Minibinder design against a Dothideomycetes glutaredoxin-like protein

The target was a glutaredoxin-like protein from Dothideomycetes, and the sequence used may represent just one domain.

Target sequence: MFPTLALRNFACRITLFTRSNCKLCSDAKEILSNVWDKRPFEYDEINVMDHSDQKWKNMYEFDTPVIHVDKAKEASQFGTTHEAKKLMHRFKEHEVEKLMDEAMMDSPSSSSTSA

The site spanned a helix bearing Lys29, Glu30, Ser33, Trp36 and Asp37, a strand running from Glu42 to Glu45, and nearby residues including Leu5, Phe10 and Phe41. A 72-residue minibinder met it with its first and third helices.

Starting binder: QNEKEKRLKELEEMFKETLEELKKKSGKAKEQAEALIKEFEAAYEKAKGNHSAAQLKLMMFITKIRKIIAAN

A model of the two together, with the target as the first chain:
């Protein structure tokens, strides 16, 4: 049986923090679209000016676009937090891909001990 | 270009499948999703001249509807 697109598990979730009338935010969306073509991810978008929780506005109002890259399972359980791996302002495809790799690796227990 | 259109078609198919899954849910899930679908239709119409913008809108709305389906 071939897996359908609806059954795809995405490893990462990328949350774009954006605002209206933001040229750099439009550029970031183009970058994210190109990355998705190579490495699909779950995507969510937060408009920092319209969000009911003012913490994102306080944190990112002058820094949009910002992306958070999380493990999809963790983002589904806990949402994204200020501790997430992030890129700000201007970033390129390879930087997004590198951050996705880093998010999936975190701080893995290497082969230091088995117990 | 061709890769962009291919990926957009894949996302459109995912969106259709997601809506079919939603149809199997109860009225509360459908009510929540109706507002999102209305918002999606408006946003997608504005975006469809730009494959990247259309792609991101589909991705975002698929994620939002899947959250509603999972919660119900």
């Amino acid at each position: 049986m071939f897996p359908t697109l609806a059954l795809r598990n995405f490893a990462c979730r990328i949350t774009l923090f954006t605002r209206s009338n933001c040229k750099l935010c439009s550029d970031a969306k183009e970058i994210l679209s190109n990355v998705w073509d190579k490495r699909p991810f779950e995507y969510d978008e937060i408009n920092v000016m319209d969000h009911s929780d003012q913490k994102w506005k306080n944190m990112y109002e002058f820094d949009t676009p910002v992306i958070h890259v999380d493990k999809a399972k963790e983002a589904s359980q806990f949402g994204t937090t200020h501790e997430a791996k992030k890129l700000m302002h201007r970033f390129k495809e390879h930087e997004v891909e590198k951050l996705m790799d880093e998010a999936m690796m975190d701080s893995p227990s290497s082969s230091s001990t088995s117990a | 270009q061709n890769e962009k259109e291919k990926r957009l078609k894949e996302l459109e198919e995912m969106f259709k499948e997601t809506l079919e899954e939603l149809k199997k849910k109860s009225g509360k899930a459908k009510e929540q999703a109706e507002a999102l679908i209305k918002e999606f239709e408006a946003a997608y119409e504005k975006a469809k001249g730009n494959h990247s913008a259309a792609q991101l809108k589909l991705m975002m709305f698929i994620t939002k509807i899947r959250k509603i389906i999972a919660a119900n």

Nothing was tested at the bench, so all structures and effects on binding are computed. Each candidate was made from the best design so far, called the parent, and compared with it.

The first candidate combined M14E and M60R. The binder's Met14 had rested against the target's Leu5 and Phe10, and Met60 against its Tyr43 and Glu45. With these substitutions, the binder was predicted to grip the target worse. No reliable pose emerged. Placing charges against nonpolar surfaces may have been costly, though neither change was tested alone.

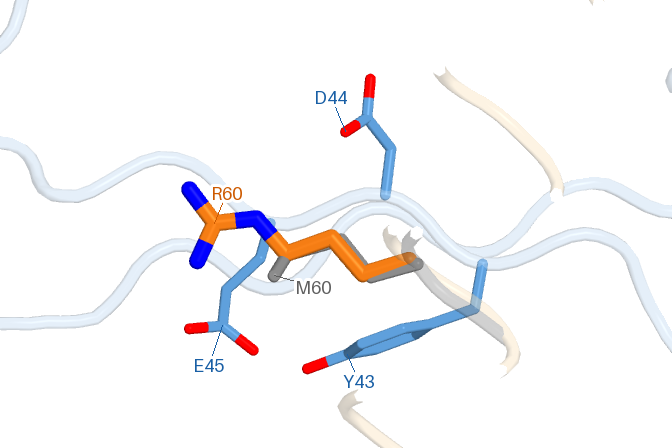
M60R laid onto the parent's pose near Tyr43, Asp44 and Glu45, with the old side chain gray, the new one orange and target residues blue. Here and below, any dashes link polar atoms that lie close in one sampled model; the text goes by what most predictions agree on, which may be fewer bonds.

Next came E17K and K67R. Glu17 had grazed the target's Leu5, while Lys67 formed a salt bridge with its Asp44, close to its like-charged Arg13. Against the parent, the pair was predicted to leave binding about unchanged, and was not kept. Lys17 found no steady partner, and Arg67 stayed near the target's Arg13 without the salt bridge.

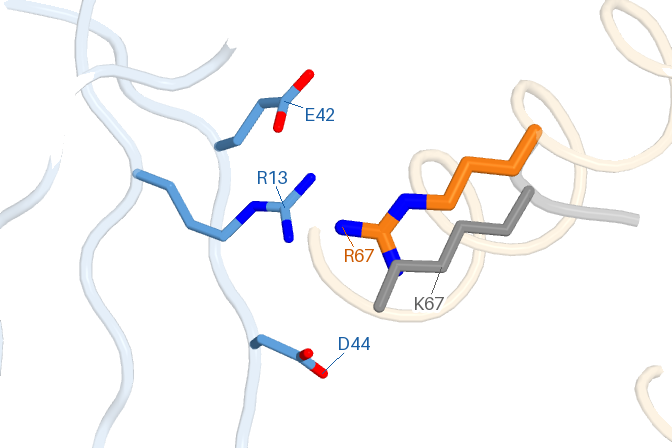
K67R beside the target's Arg13, Glu42 and Asp44.

L11H and K64Q altered a leucine lying against the target's Trp36 and a lysine paired with its Asp44. Bearing both, the binder was expected to bind less strongly. Its placement was uncertain. A more polar neighbor for the tryptophan, the loss of a charge pair, or both could have been responsible.

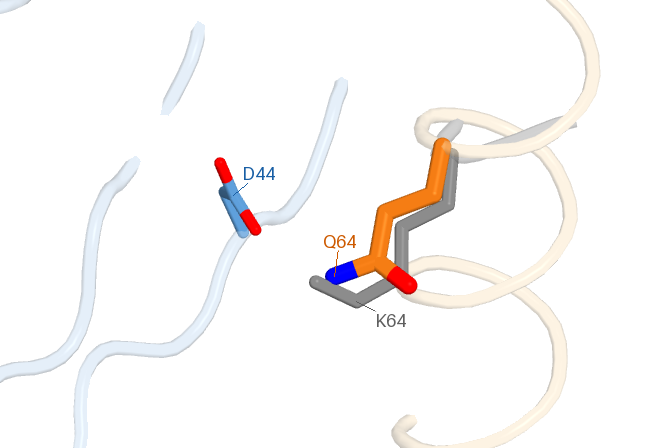
K64Q laid onto the parent's pose beside the target's Asp44.

M59D replaced a third-helix methionine nestled against the target's Trp36, Phe41 and Tyr43. With M59D, the modelled grip was about the same, and the parent stayed. The binder adopted a different pose, however, with Asp59 forming a salt bridge to the target's Lys29 and lying near its like-charged Glu45. The result therefore did not show that the aromatic patch accepted a charge.

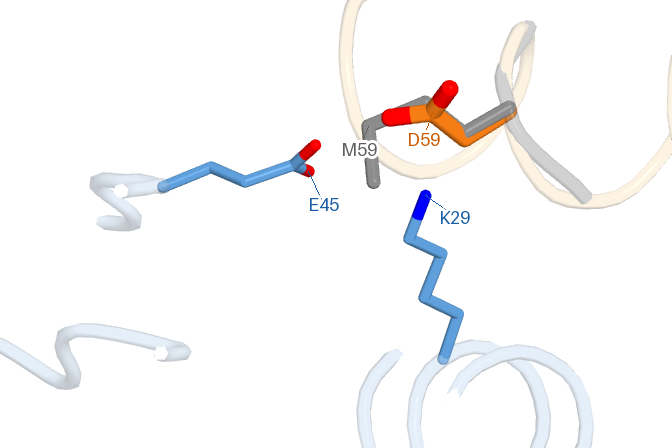
M59D near the target's Lys29 and Glu45, with the old binder laid onto the new pose.

S52T changed a third-helix serine that touched the target's Glu30 and hydrogen-bonded to its Ser33. The substitution was predicted to make a better binder, and this became the parent. Thr52 lay against Lys29, Glu30 and Ser33 and hydrogen-bonded to Glu30. Its extra methyl group probably improved the fit while keeping a hydroxyl available. Elsewhere, the binder's Lys4 lost a bond to the Ser33 backbone, and Lys57 lost its salt bridge to the target's Glu45.

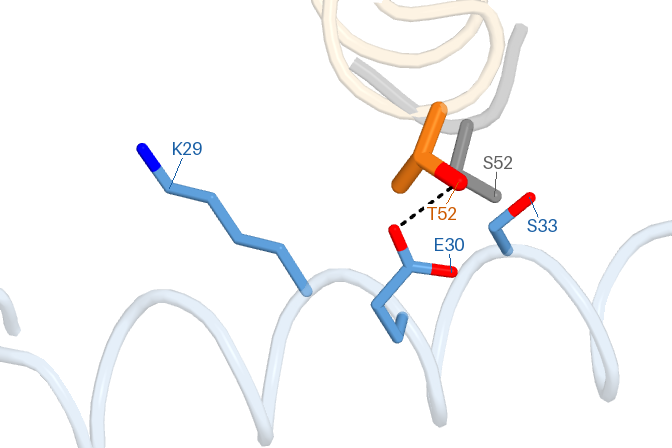
S52T with the target's Lys29, Glu30 and Ser33.

M59Q returned to the methionine facing the target's Trp36, Phe41 and Tyr43. Bearing glutamine there, the binder was predicted to bind much less strongly. The model could not place it confidently. Glutamine is about as long as methionine, so its polar amide, poorly suited to burial among aromatic rings, was the likely problem.

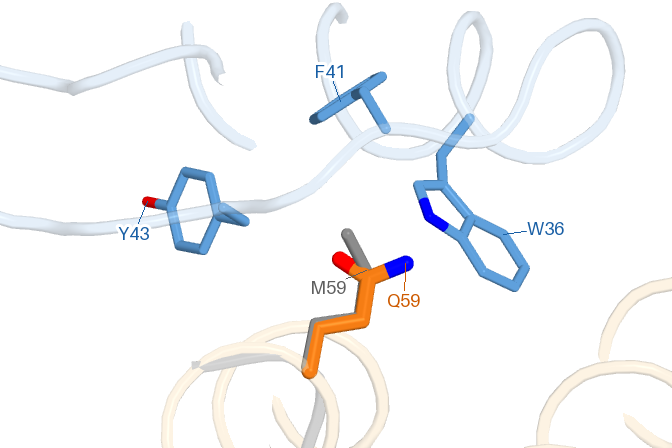
M59Q laid onto the parent's pose among the target's Trp36, Phe41 and Tyr43.

K4V replaced a first-helix lysine that hydrogen-bonded to the target's Ser33 and Asn34 and paired with its Asp37. With K4V, the computed grip was far worse. No dependable pose was found. Valine can make none of those polar interactions, which this parent may have relied on, and it also favors helices less.

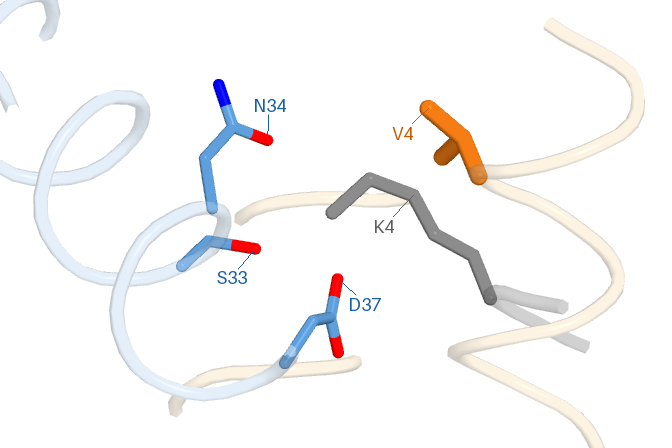
K4V near the target's Ser33, Asn34 and Asp37.

M59W put a large ring in place of the methionine contacting the target's Trp36, Phe41 and Tyr43. Against the parent, it was predicted to give a much poorer binder. The pose was unresolved. Together with the glutamine result, this suggested that the original arrangement needed a side chain both nonpolar and slim enough to fit between the rings.

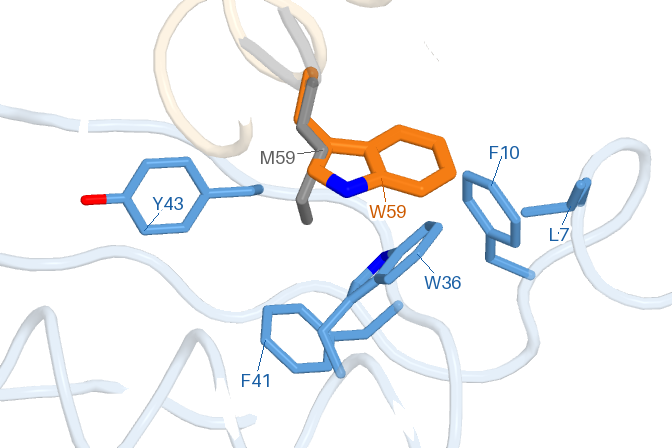
M59W laid onto the parent's pose near the target's Leu7, Phe10, Trp36, Phe41 and Tyr43.

M14Y, Q55Y and T63V came together. In this parent, Met14 touched the target's Leu7 and Phe10, Gln55 hydrogen-bonded to its Ser33 and Asp37, and Thr63 brushed its Arg13, Glu42 and Tyr43. Bearing all three, the binder was expected to bind far less strongly. It had no convincing pose. Crowding by the tyrosines or lost hydrogen bonds could have contributed, but no single change could be blamed.

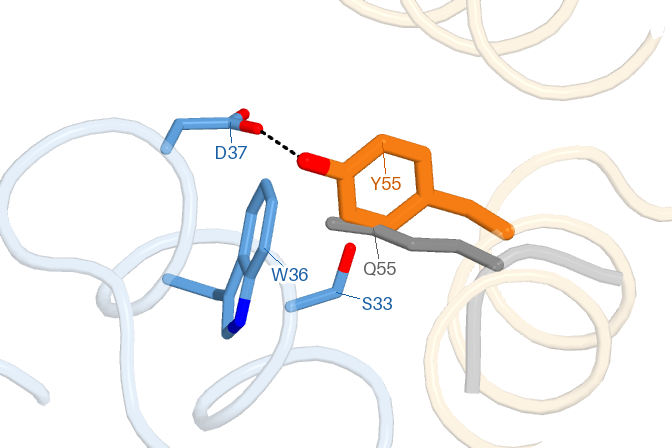
Q55Y near the target's Ser33, Trp36 and Asp37.

K64S shortened a third-helix lysine that now made only marginal contact with the target's Asp44. With K64S, the binder was predicted to grip far worse. Its position on the target became uncertain. So faint a contact did not explain so large a loss, although attraction to the acidic strand or lysine's greater preference for helices may have mattered.

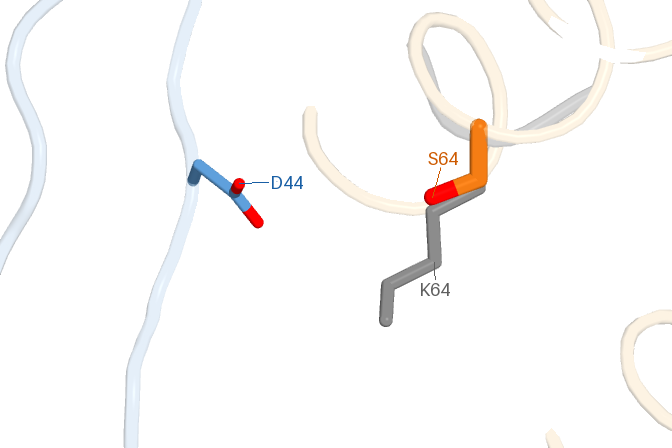
K64S laid onto the parent's pose beside the target's Asp44.

K67R was then tried alone, at the lysine paired with the target's Asp44 and close to its Arg13. It was predicted to leave the binder better than its parent, and was carried forward. Arg67 remained near the target's Arg13 without a steady salt bridge, so its own contacts did not explain the gain. The binder's Arg66 acquired a hydrogen bond to the backbone of the target's Arg8, while its Arg7 lost one to the Asp37 backbone. The earlier neutral result had involved both E17K and a different parent.

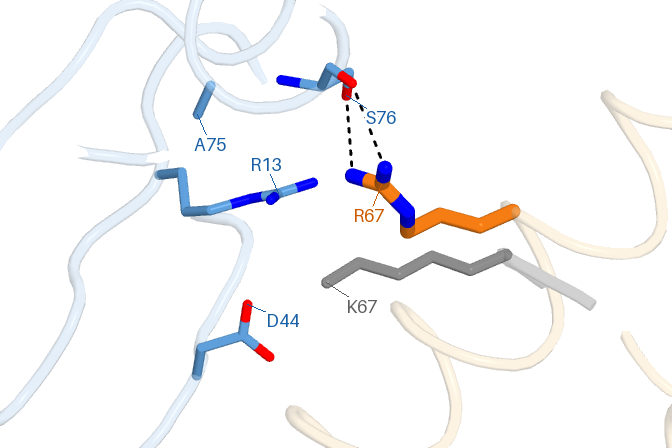
K67R with the target's Arg13, Asp44, Ala75 and Ser76.

E3L changed a glutamate near the start of the first helix that had no steady target contact. Bearing E3L, the binder was predicted to bind more strongly and became the parent. Leu3 settled against the target's Asp37, and the binder's Arg7 regained its bond to that residue's backbone. Added packing and the removal of a negative charge near the aspartate were both plausible reasons.

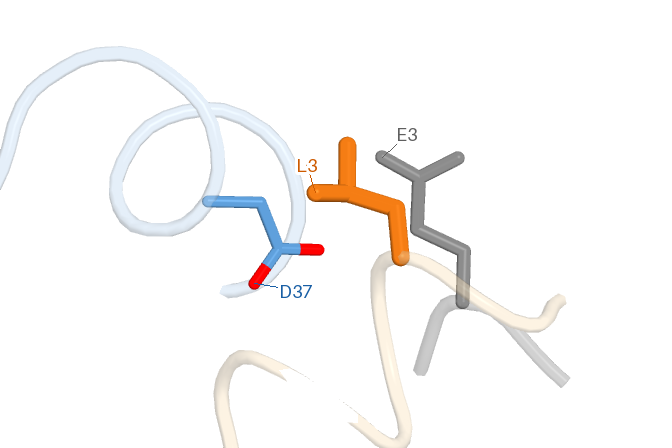
E3L beside the target's Asp37.

E13R, Q55K and M60N followed as a group. Glu13 had no steady contact, Gln55 hydrogen-bonded to the target's Ser33 and Asp37, and Met60 touched its Glu45. With these substitutions, the modelled grip was better, and all three were kept. The binder's new Arg13 also lacked a steady partner. Lys55 retained the bonds to Ser33, reached Trp36 and formed a salt bridge with Asp37, while Asn60 lay against Tyr43 and Glu45 and hydrogen-bonded to the Glu45 backbone.

Both looked well matched to their surroundings, but their contributions were not separated. Elsewhere, the binder's Arg7 gained contacts with the target's Lys38 backbone and Pro40, and Lys57 paired with Glu45 again. The binder's Lys4 gave up its bonds to Ser33, Asn34 and Asp37.

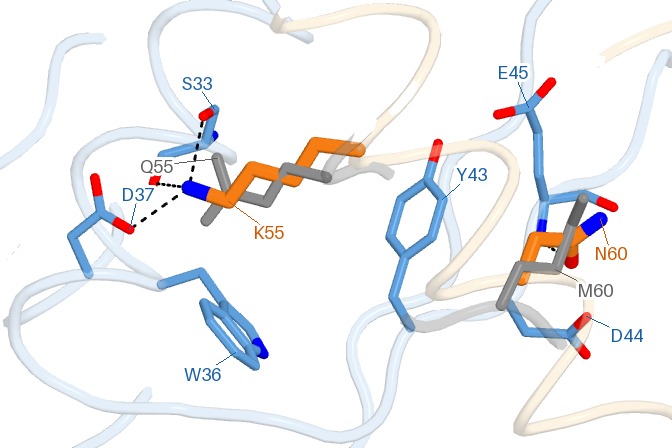
Q55K and M60N with the target's Ser33, Trp36, Asp37, Tyr43, Asp44 and Glu45.

K4S and K57V replaced one lysine now barely reaching the target's Asp37 and another paired with its Glu45. Against the parent, the pair was predicted to make a better binder, and was adopted. Ser4 only brushed Asp37, and Val57 had no steady contact. The binder's Thr52 regained contact with Ser33, while Arg7 and Lys55 each lost a bond to the target backbone. These shifts did not explain the gain. Unlike in the K4V candidate, Lys4 may have been dispensable because Lys55 now paired with Asp37.

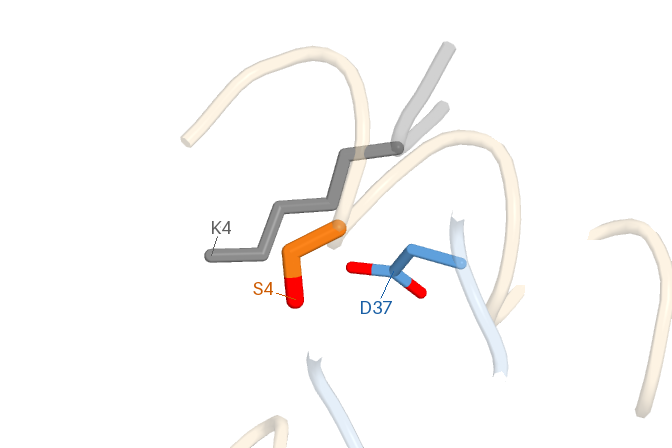
K4S beside the target's Asp37.

G27P altered a second-helix glycine with no steady target contact. Bearing G27P, the binder was expected to bind with about unchanged strength, so the parent stayed. Proline made no steady contact either, and its rigid backbone was apparently tolerated away from the interface.

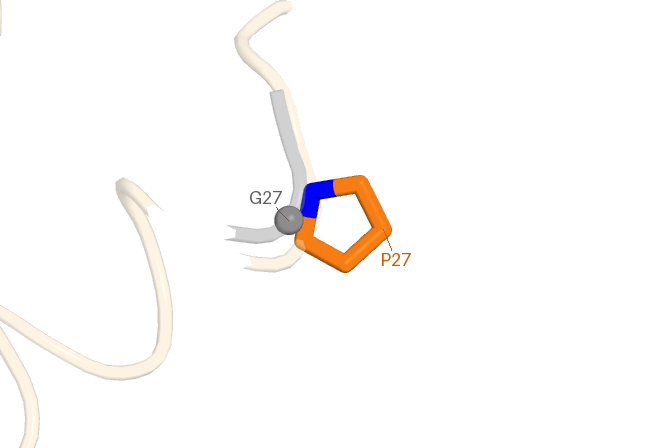
G27P, with no target residue close enough to be drawn.

E10M, E21I and K28R were combined next. Glu10 had grazed the target's Leu5, while Glu21 and Lys28 had no steady partners. With this trio, the predicted grip was far worse. Met10 reached the target's Trp36 and Ile21 its Leu7, while Arg28 stayed free. The binder's Arg13 and Glu17 gained contacts around the target's Leu5 and Ala6, but Thr52, Asn60 and Thr63 each lost one. Gains along the first helix may have come at the third helix's expense.

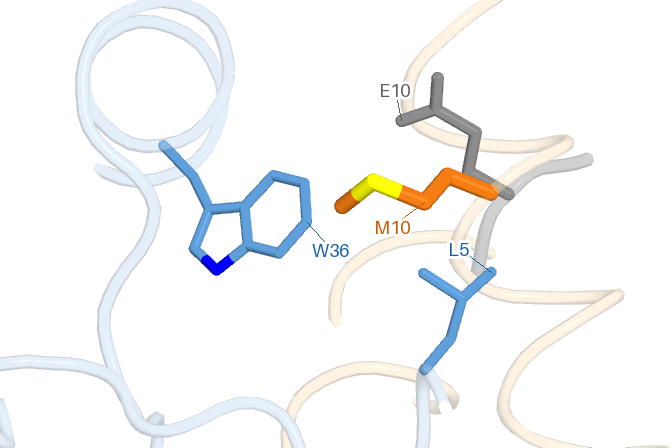
E10M with the target's Leu5 and Trp36.

E10M and E21I were also tried without K28R, replacing the same two largely unengaged glutamates. The pair was predicted to leave a poorer binder than the parent, though less severely so than the trio. The same first-helix contacts appeared, and Asn60 again lost its packing against the target's Glu45. More nonpolar contact had evidently not been enough to help.

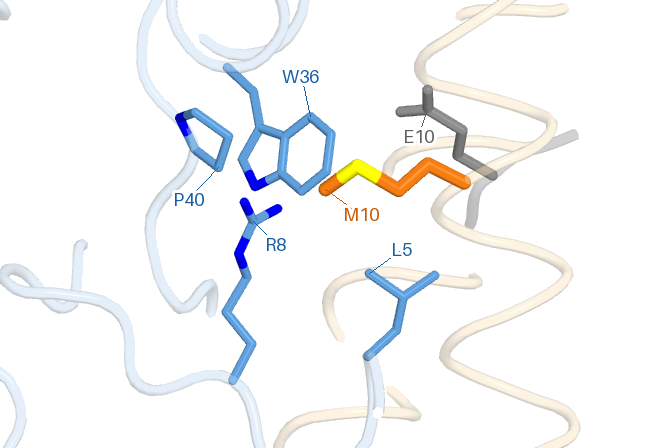
E10M with the target's Leu5, Arg8, Trp36 and Pro40.

E10M alone changed just the glutamate at the edge of the target's Leu5. Bearing it, the binder was predicted to bind far less strongly. Met10 packed against Leu5 and Trp36, and the binder's Lys55 regained a bond to the Ser33 backbone, while Thr63 lost contact with the target's Glu42. These modest changes did not account for the drop, but the methionine was unfavorable by itself, and E21I may have partly offset it.

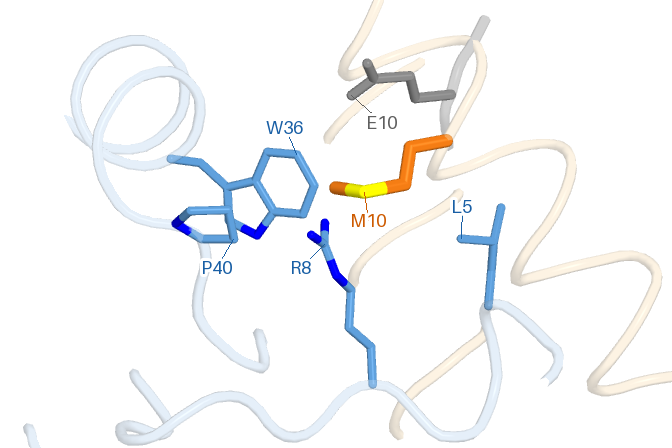
E10M as a single substitution, near the target's Leu5, Arg8, Trp36 and Pro40.

The best design overall was the K4S and K57V candidate, carrying E3L, K4S, E13R, S52T, Q55K, K57V, M60N and K67R. It was predicted to bind far better than the starting design, with a confidently modelled interface.

Final binder: QNLSEKRLKELERMFKETLEELKKKSGKAKEQAEALIKEFEAAYEKAKGNHTAAKLVLMNFITKIRRIIAAN

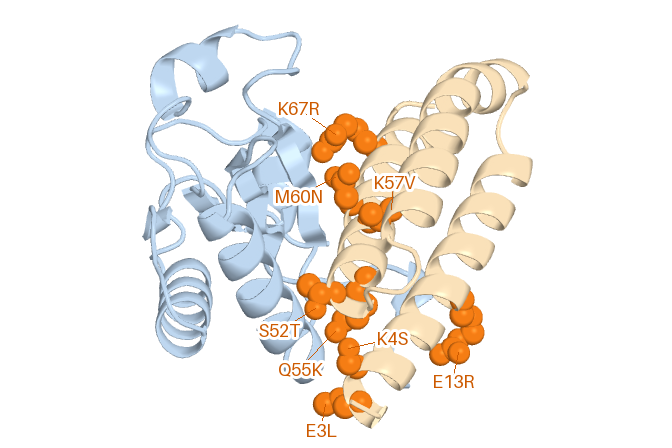
The whole final complex, with the target pale blue, the binder pale orange and side chains differing from the start as orange spheres.

The predictions favored a nonpolar center with polar partners around it. At the center, the binder's Met59 met the target's Trp36, Phe41 and Tyr43, flanked by Leu11 on Trp36, Met14 on Leu5 and Phe10, and Leu56 on Lys29 and Tyr43. Along the target's helix, they favored threonine at binder position 52 and leucine at 3, with Lys55 and Arg7 engaging the target's Asp37. Along its strand, the binder's Asn60 and Thr63 offered hydrogen bonds to the backbone, and Lys64 and Arg67 both paired with Asp44 in the final model. The binder's Arg66 added a bond to the target's Arg8 backbone.

The predictions argued against glutamine or tryptophan at binder position 59, where aspartate also changed the pose, and against methionine at 10 or serine at 64. They also suggested keeping a positive partner for the target's Asp37, and treating extra nonpolar contacts on the first helix with caution.